# Nanobody substitutions against a MoaD/ThiS family protein

The target is a bacterial MoaD/ThiS family protein.

Target sequence: MPTVHIPALFRERCGGAAAVQVEGRTLGELLLELDRRCPGIYGLIVENGAIRPELAIAIRGEVGTYSLDEPIDPDADVAIVPAIAGGRS

Starting nanobody: QVQLQESGGGLVQPGGSLRLSCAASGFTDSDHEMYWVRQAPEKGLEWVSTIFSGGNPTYYKESVKGRFTVSRDNAKNTLYLQMNSLKPEDAAQYYCATEREDAGPHLSFYRGQGTQVTVSS

All structures and binding outcomes here are computed predictions that no experiment has tested.

## Trial 1

Could E33D, H106F and S108P cost the binder some of its grip?

Prediction: No, the grip tightens, and this variant replaces the start as the reference, the best design so far.

In CDR1, the shorter Asp33 keeps a hydrogen bond to the backbone of target Ala8 and packs against that residue, giving up contact with target Pro7 and a salt bridge to target Arg11. Binder positions 106 and 108 stay marginal. No single substitution can take the credit.

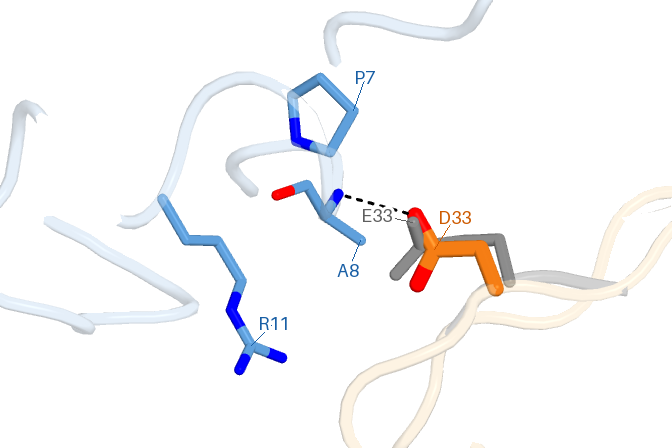
E33D beside target Pro7, Ala8 and Arg11, with the old side chain gray, the new one orange and target residues blue. The close-ups each come from a single predicted structure, whose polar contacts are dashed; some don't hold up in repeat predictions, and the text doesn't count them.

## Trial 2

Do Y35D, R100F, F106H and P108Q leave binding unchanged?

Prediction: Yes, roughly, so the reference stays.

Asp35 loses the tyrosine's packing against target Pro82 and Ile84, while the substituted CDR3 residues make little or no contact. Binder Glu99 moves from target Leu9 to Pro82, perhaps compensating.

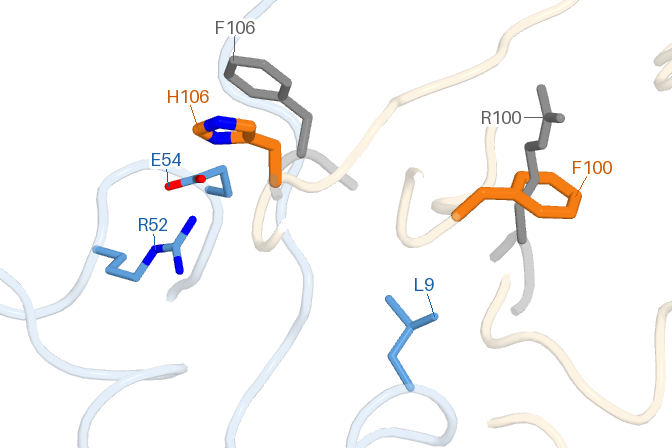
F106H and R100F with target Leu9, Arg52 and Glu54.

## Trial 3

Does F109E compromise recognition of the target?

Prediction: Yes, recognition suffers, and Phe109 is retained.

This CDR3 ring rests against target Pro82 and Ile84, whereas glutamate finds no lasting contact. A charged group probably suits that nonpolar patch poorly.

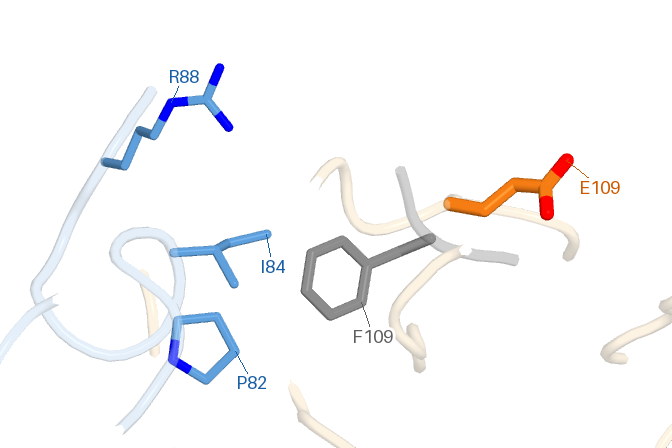
F109E with target Pro82, Ile84 and Arg88.

## Trial 4

Would the D31Q variant outcompete the reference for the target?

Prediction: Plausibly not; they look evenly matched, and the reference stands.

Both side chains only graze target Ala8 and Arg11, suggesting that the charge at this CDR1 position matters little.

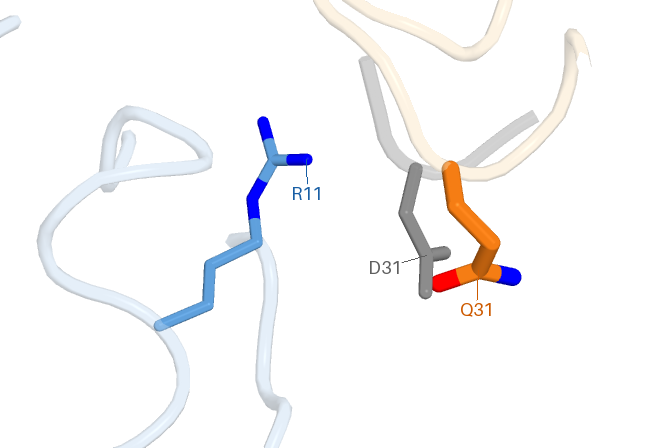
D31Q beside target Arg11.

## Trial 5

Could D33V, Y59D and F109W loosen the binder's grip?

Prediction: Yes, greatly, and none is kept.

The substitutions remove Asp33's hydrogen-bonding group near target Ala8, enlarge the ring beside target Pro82 and Ile84, and put a charge where CDR2's Tyr59 covers target Ala58, Gly61, Val63, Ala79 and Val81. The variant cannot be placed reliably on the target, so the cause remains unresolved.

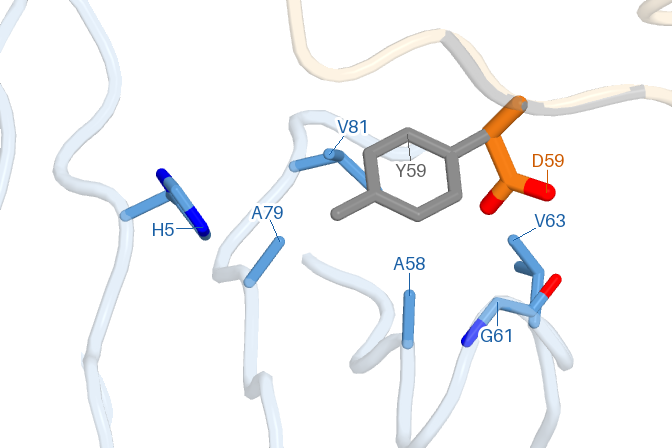
Y59D, laid onto the earlier design's pose, with target Ala58, Val63, Ala79 and Val81.

## Trial 6

Do D31E, Y59V and F109L leave binding unchanged?

Prediction: No, binding drops sharply, and the reference stays.

Binder position 31 is peripheral, but Tyr59 and Phe109 both lay rings on nonpolar target surface. Shrinking them together may sacrifice too much packing, though there is no dependable model of the new contacts.

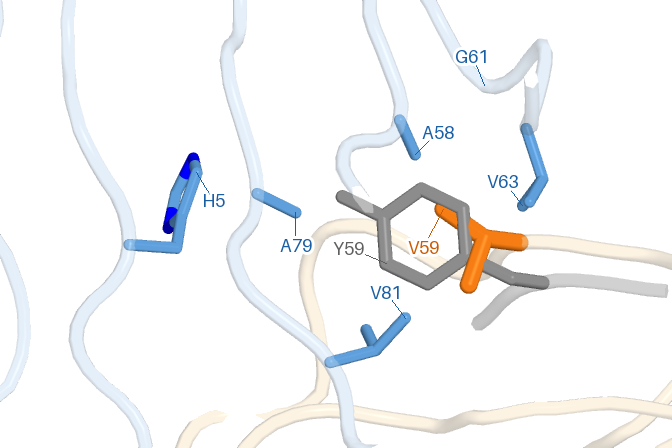
Y59V with target Ala58, Val63, Ala79 and Val81.

## Trial 7

Do D31G, P108R and F109G compromise recognition?

Prediction: Yes, severely, so all are dropped.

Binder Arg108 gains a salt bridge to target Glu54, but Gly109 has no side chain to cover target Pro82 and Ile84, and the binder shifts. Its Gly31 remains peripheral. Losing the ring plausibly contributes, as trial 3 suggests.

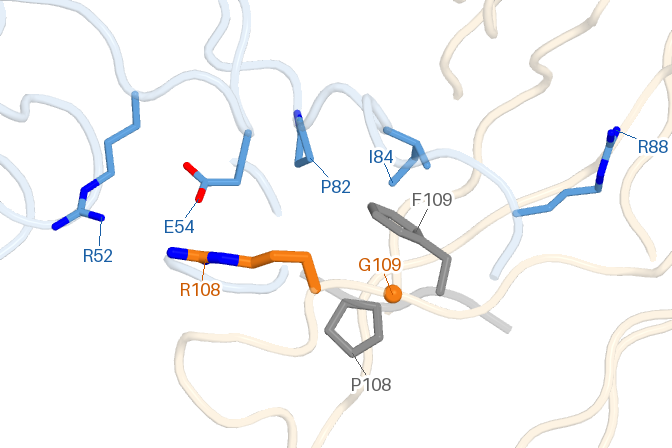
F109G and P108R with target Glu54, Pro82 and Ile84.

## Trial 8

Would a variant with D31E, H32R, T50S and A97Y outcompete the reference?

Prediction: No, it would plausibly lose by a wide margin, and it is set aside.

The original residues only brush the target, around Ala8, Arg11, Val81 and Ile84. The binder's bulkier Arg32 or Tyr97 might crowd its loops, but without a reliable bound structure the contacts offer no explanation.

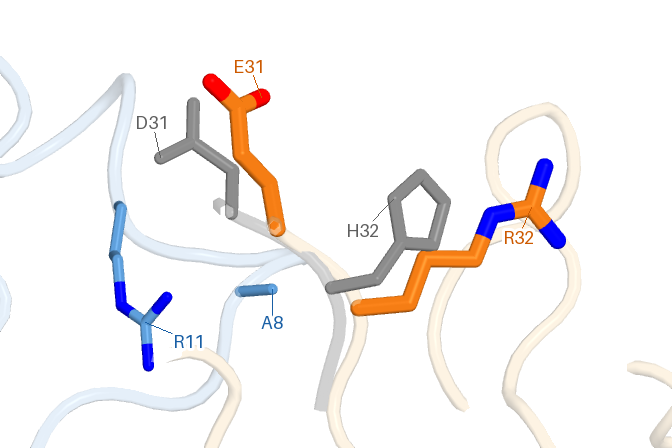
D31E and H32R with target Ala8 and Arg11.

## Trial 9

Could Y35R cost the binder some grip?

Prediction: No, the grip stays about as before, and Tyr35 remains.

Arginine still lies against target Pro82 and adds a hydrogen bond to its backbone, but loses the ring's contact with target Ile84. Gain and loss may cancel.

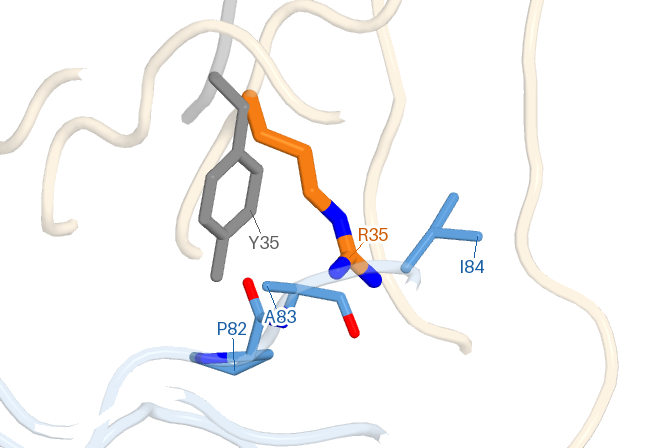
Y35R with target Pro82, Ala83 and Ile84.

## Trial 10

Do Y35W, E99I and G104I leave binding unchanged?

Prediction: No, binding goes up, making this the reference.

Trp35, whose ring carries an NH donor, hydrogen-bonds to the backbone of target Pro82 while preserving packing against Pro82 and Ile84. In CDR3, Ile99 meets target Pro82 instead of Leu9, and Ile104 reaches Leu9 where glycine had no stable contact. Added nonpolar coverage may help, though the contributions are not separated here.

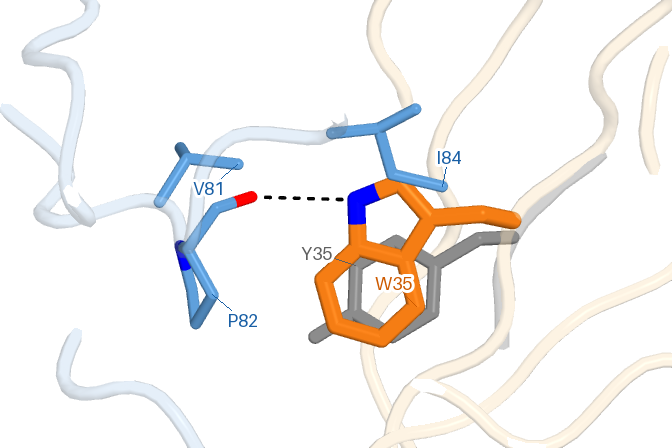
Y35W with target Val81, Pro82 and Ile84.

## Trial 11

Does D29F compromise recognition?

Prediction: No, recognition improves, and Phe29 joins the reference.

Neither residue at this CDR1 position holds a contact with the target, and binder Asp31 loses a salt bridge to target Arg11. The contacts do not explain the gain.

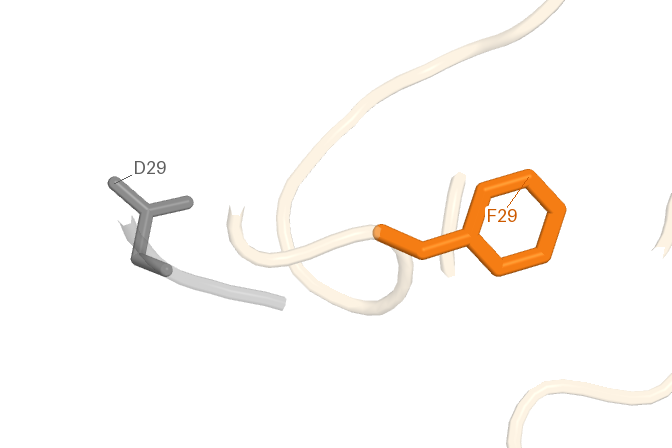
D29F, with the old binder laid onto the new pose and no target residue close enough to draw.

## Trial 12

Would the P57S variant outcompete the reference?

Prediction: No, it would plausibly lose, so Pro57 stays.

This CDR2 proline sits against His5 on a target strand, which serine hardly reaches. The lost packing, and perhaps a more flexible loop, could account for the decline.

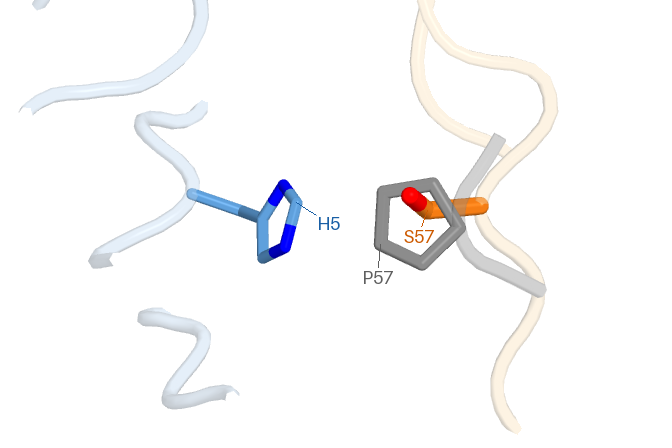
P57S beside target His5.

## Trial 13

Could D31W, Y59I and L107R weaken the grip?

Prediction: No, it holds about steady, and the reference is unchanged.

Ile59 keeps only target Ala58 from the tyrosine's broad footprint, Arg107 loses leucine's contact with target Glu54, and Trp31 stays peripheral. Binder Lys65 gains a hydrogen bond to the backbone of target Gly61, possibly compensating. Tyr59 thus seems replaceable in some settings.

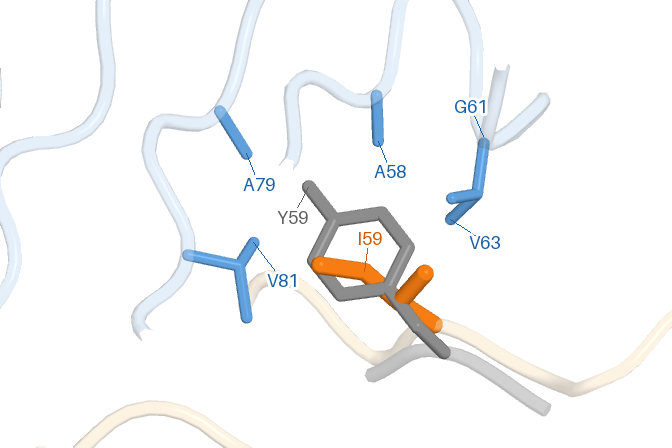
Y59I with target Ala58, Gly61, Val63, Ala79 and Val81.

## Trial 14

Does W35Y leave binding unchanged?

Prediction: No, binding goes down, and Trp35 is retained.

This reversal isolates one part of trial 10. Tyrosine still covers target Pro82 and Ile84 but lacks the backbone hydrogen bond. Since arginine makes that bond without covering Ile84, tryptophan's advantage probably lies in doing both.

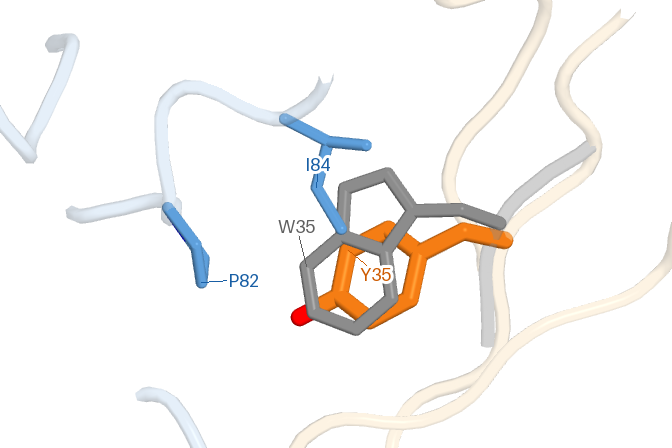
W35Y with target Pro82 and Ile84.

## Trial 15

Do D31P, I99L, I104L and P105R compromise recognition?

Prediction: No, recognition improves, and all four enter the reference.

Binder Leu99 adds target Leu9 to its contacts with Pro82 and Ile84, while binder Leu104 extends from target Leu9 and Phe10 to Leu44. The binder's Pro31 and Arg105 only skim the surface. Leucine branches farther from the backbone than isoleucine and may fit better here, although neither leucine substitution is tested alone.

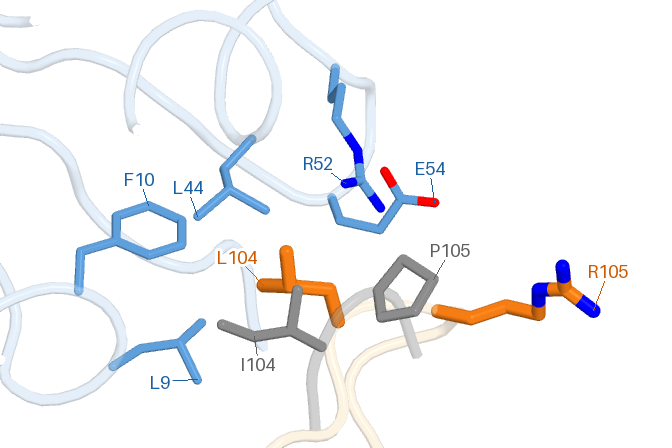
I104L and P105R with target Leu9, Phe10, Leu44, Arg52 and Glu54.

## Trial 16

Would the L104S variant outcompete the reference?

Prediction: No, it would plausibly lose badly, so Leu104 stays.

Small, polar serine abandons the helical patch of target Leu9, Phe10 and Leu44. The binder shifts, and its Trp35 hydrogen bond moves from target Pro82 to Ile84. Leu104 appears to be a hydrophobic anchor.

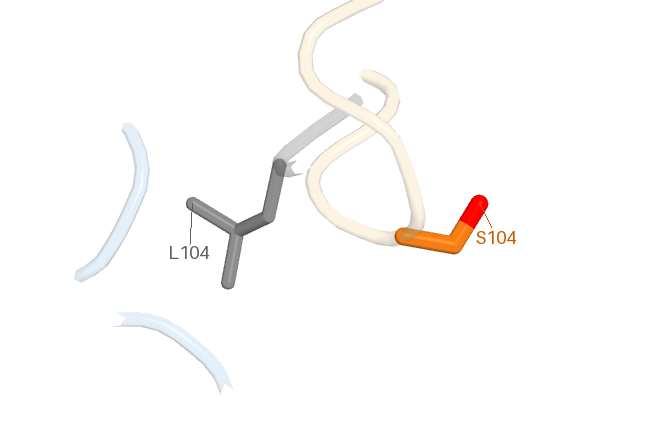
L104S, with the old binder laid onto the new pose and no target residue near enough to show.

## Trial 17

Could F109M cost the binder some grip?

Prediction: Yes, the grip loosens, and Phe109 stays.

Methionine preserves contact with target Ile84, but binder Leu107 comes away from target Pro82 and Ala83. The rigid ring may support neighboring CDR3 packing better than a flexible chain does.

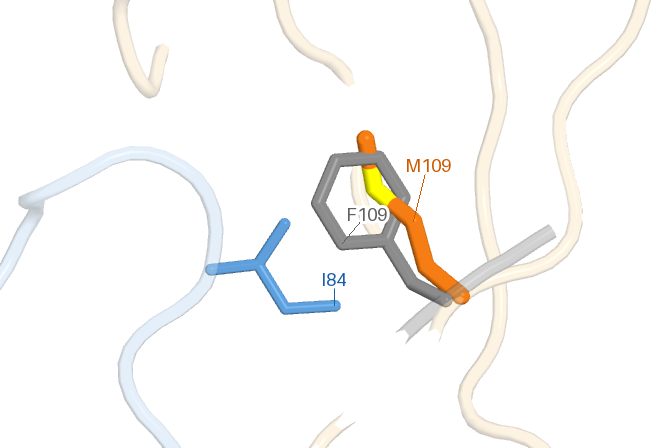
F109M beside target Ile84.

## What this target wants from a binder

The overall best design comes from trial 15 and is predicted to bind far better than the start. It carries D29F, D31P, E33D, Y35W, E99L, G104L, P105R, H106F and S108P.

Final sequence: QVQLQESGGGLVQPGGSLRLSCAASGFTFSPHDMWWVRQAPEKGLEWVSTIFSGGNPTYYKESVKGRFTVSRDNAKNTLYLQMNSLKPEDAAQYYCATLREDALRFLPFYRGQGTQVTVSS

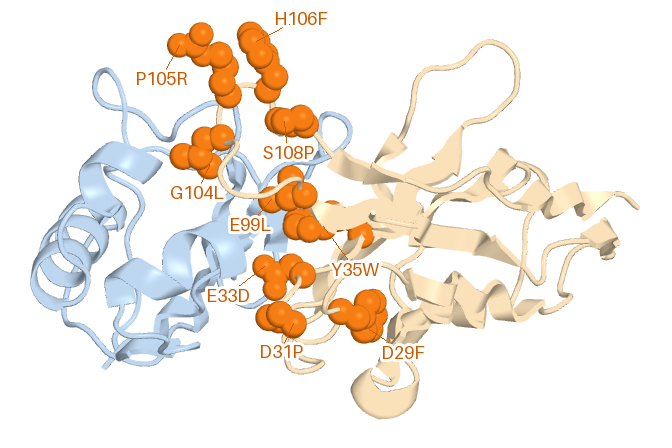
The final complex, with the target pale blue, the binder pale orange and side chains that differ from the start as orange spheres.

The predictions favor well-fitted nonpolar side chains on two target patches. At target Pro82 and Ile84, they prefer a binder with Trp35, which combines packing with a backbone hydrogen bond, and Phe109. At target Leu9, Phe10 and Leu44, they prefer binder Leu104, with Leu99 spanning both patches.

Along the target's strands, binder Pro57 is favored over serine, while Phe52 and the sometimes replaceable Tyr59 supply aromatic packing. Binder Asp33 provides polar links to target Ala8 and, in the final model, Arg11. Binder position 31 seems permissive, and Phe29 is favored for reasons that remain unclear.

The predictions argue against serine at binder position 104, a charged or flexible replacement for Phe109, and changing Tyr59 and Phe109 together.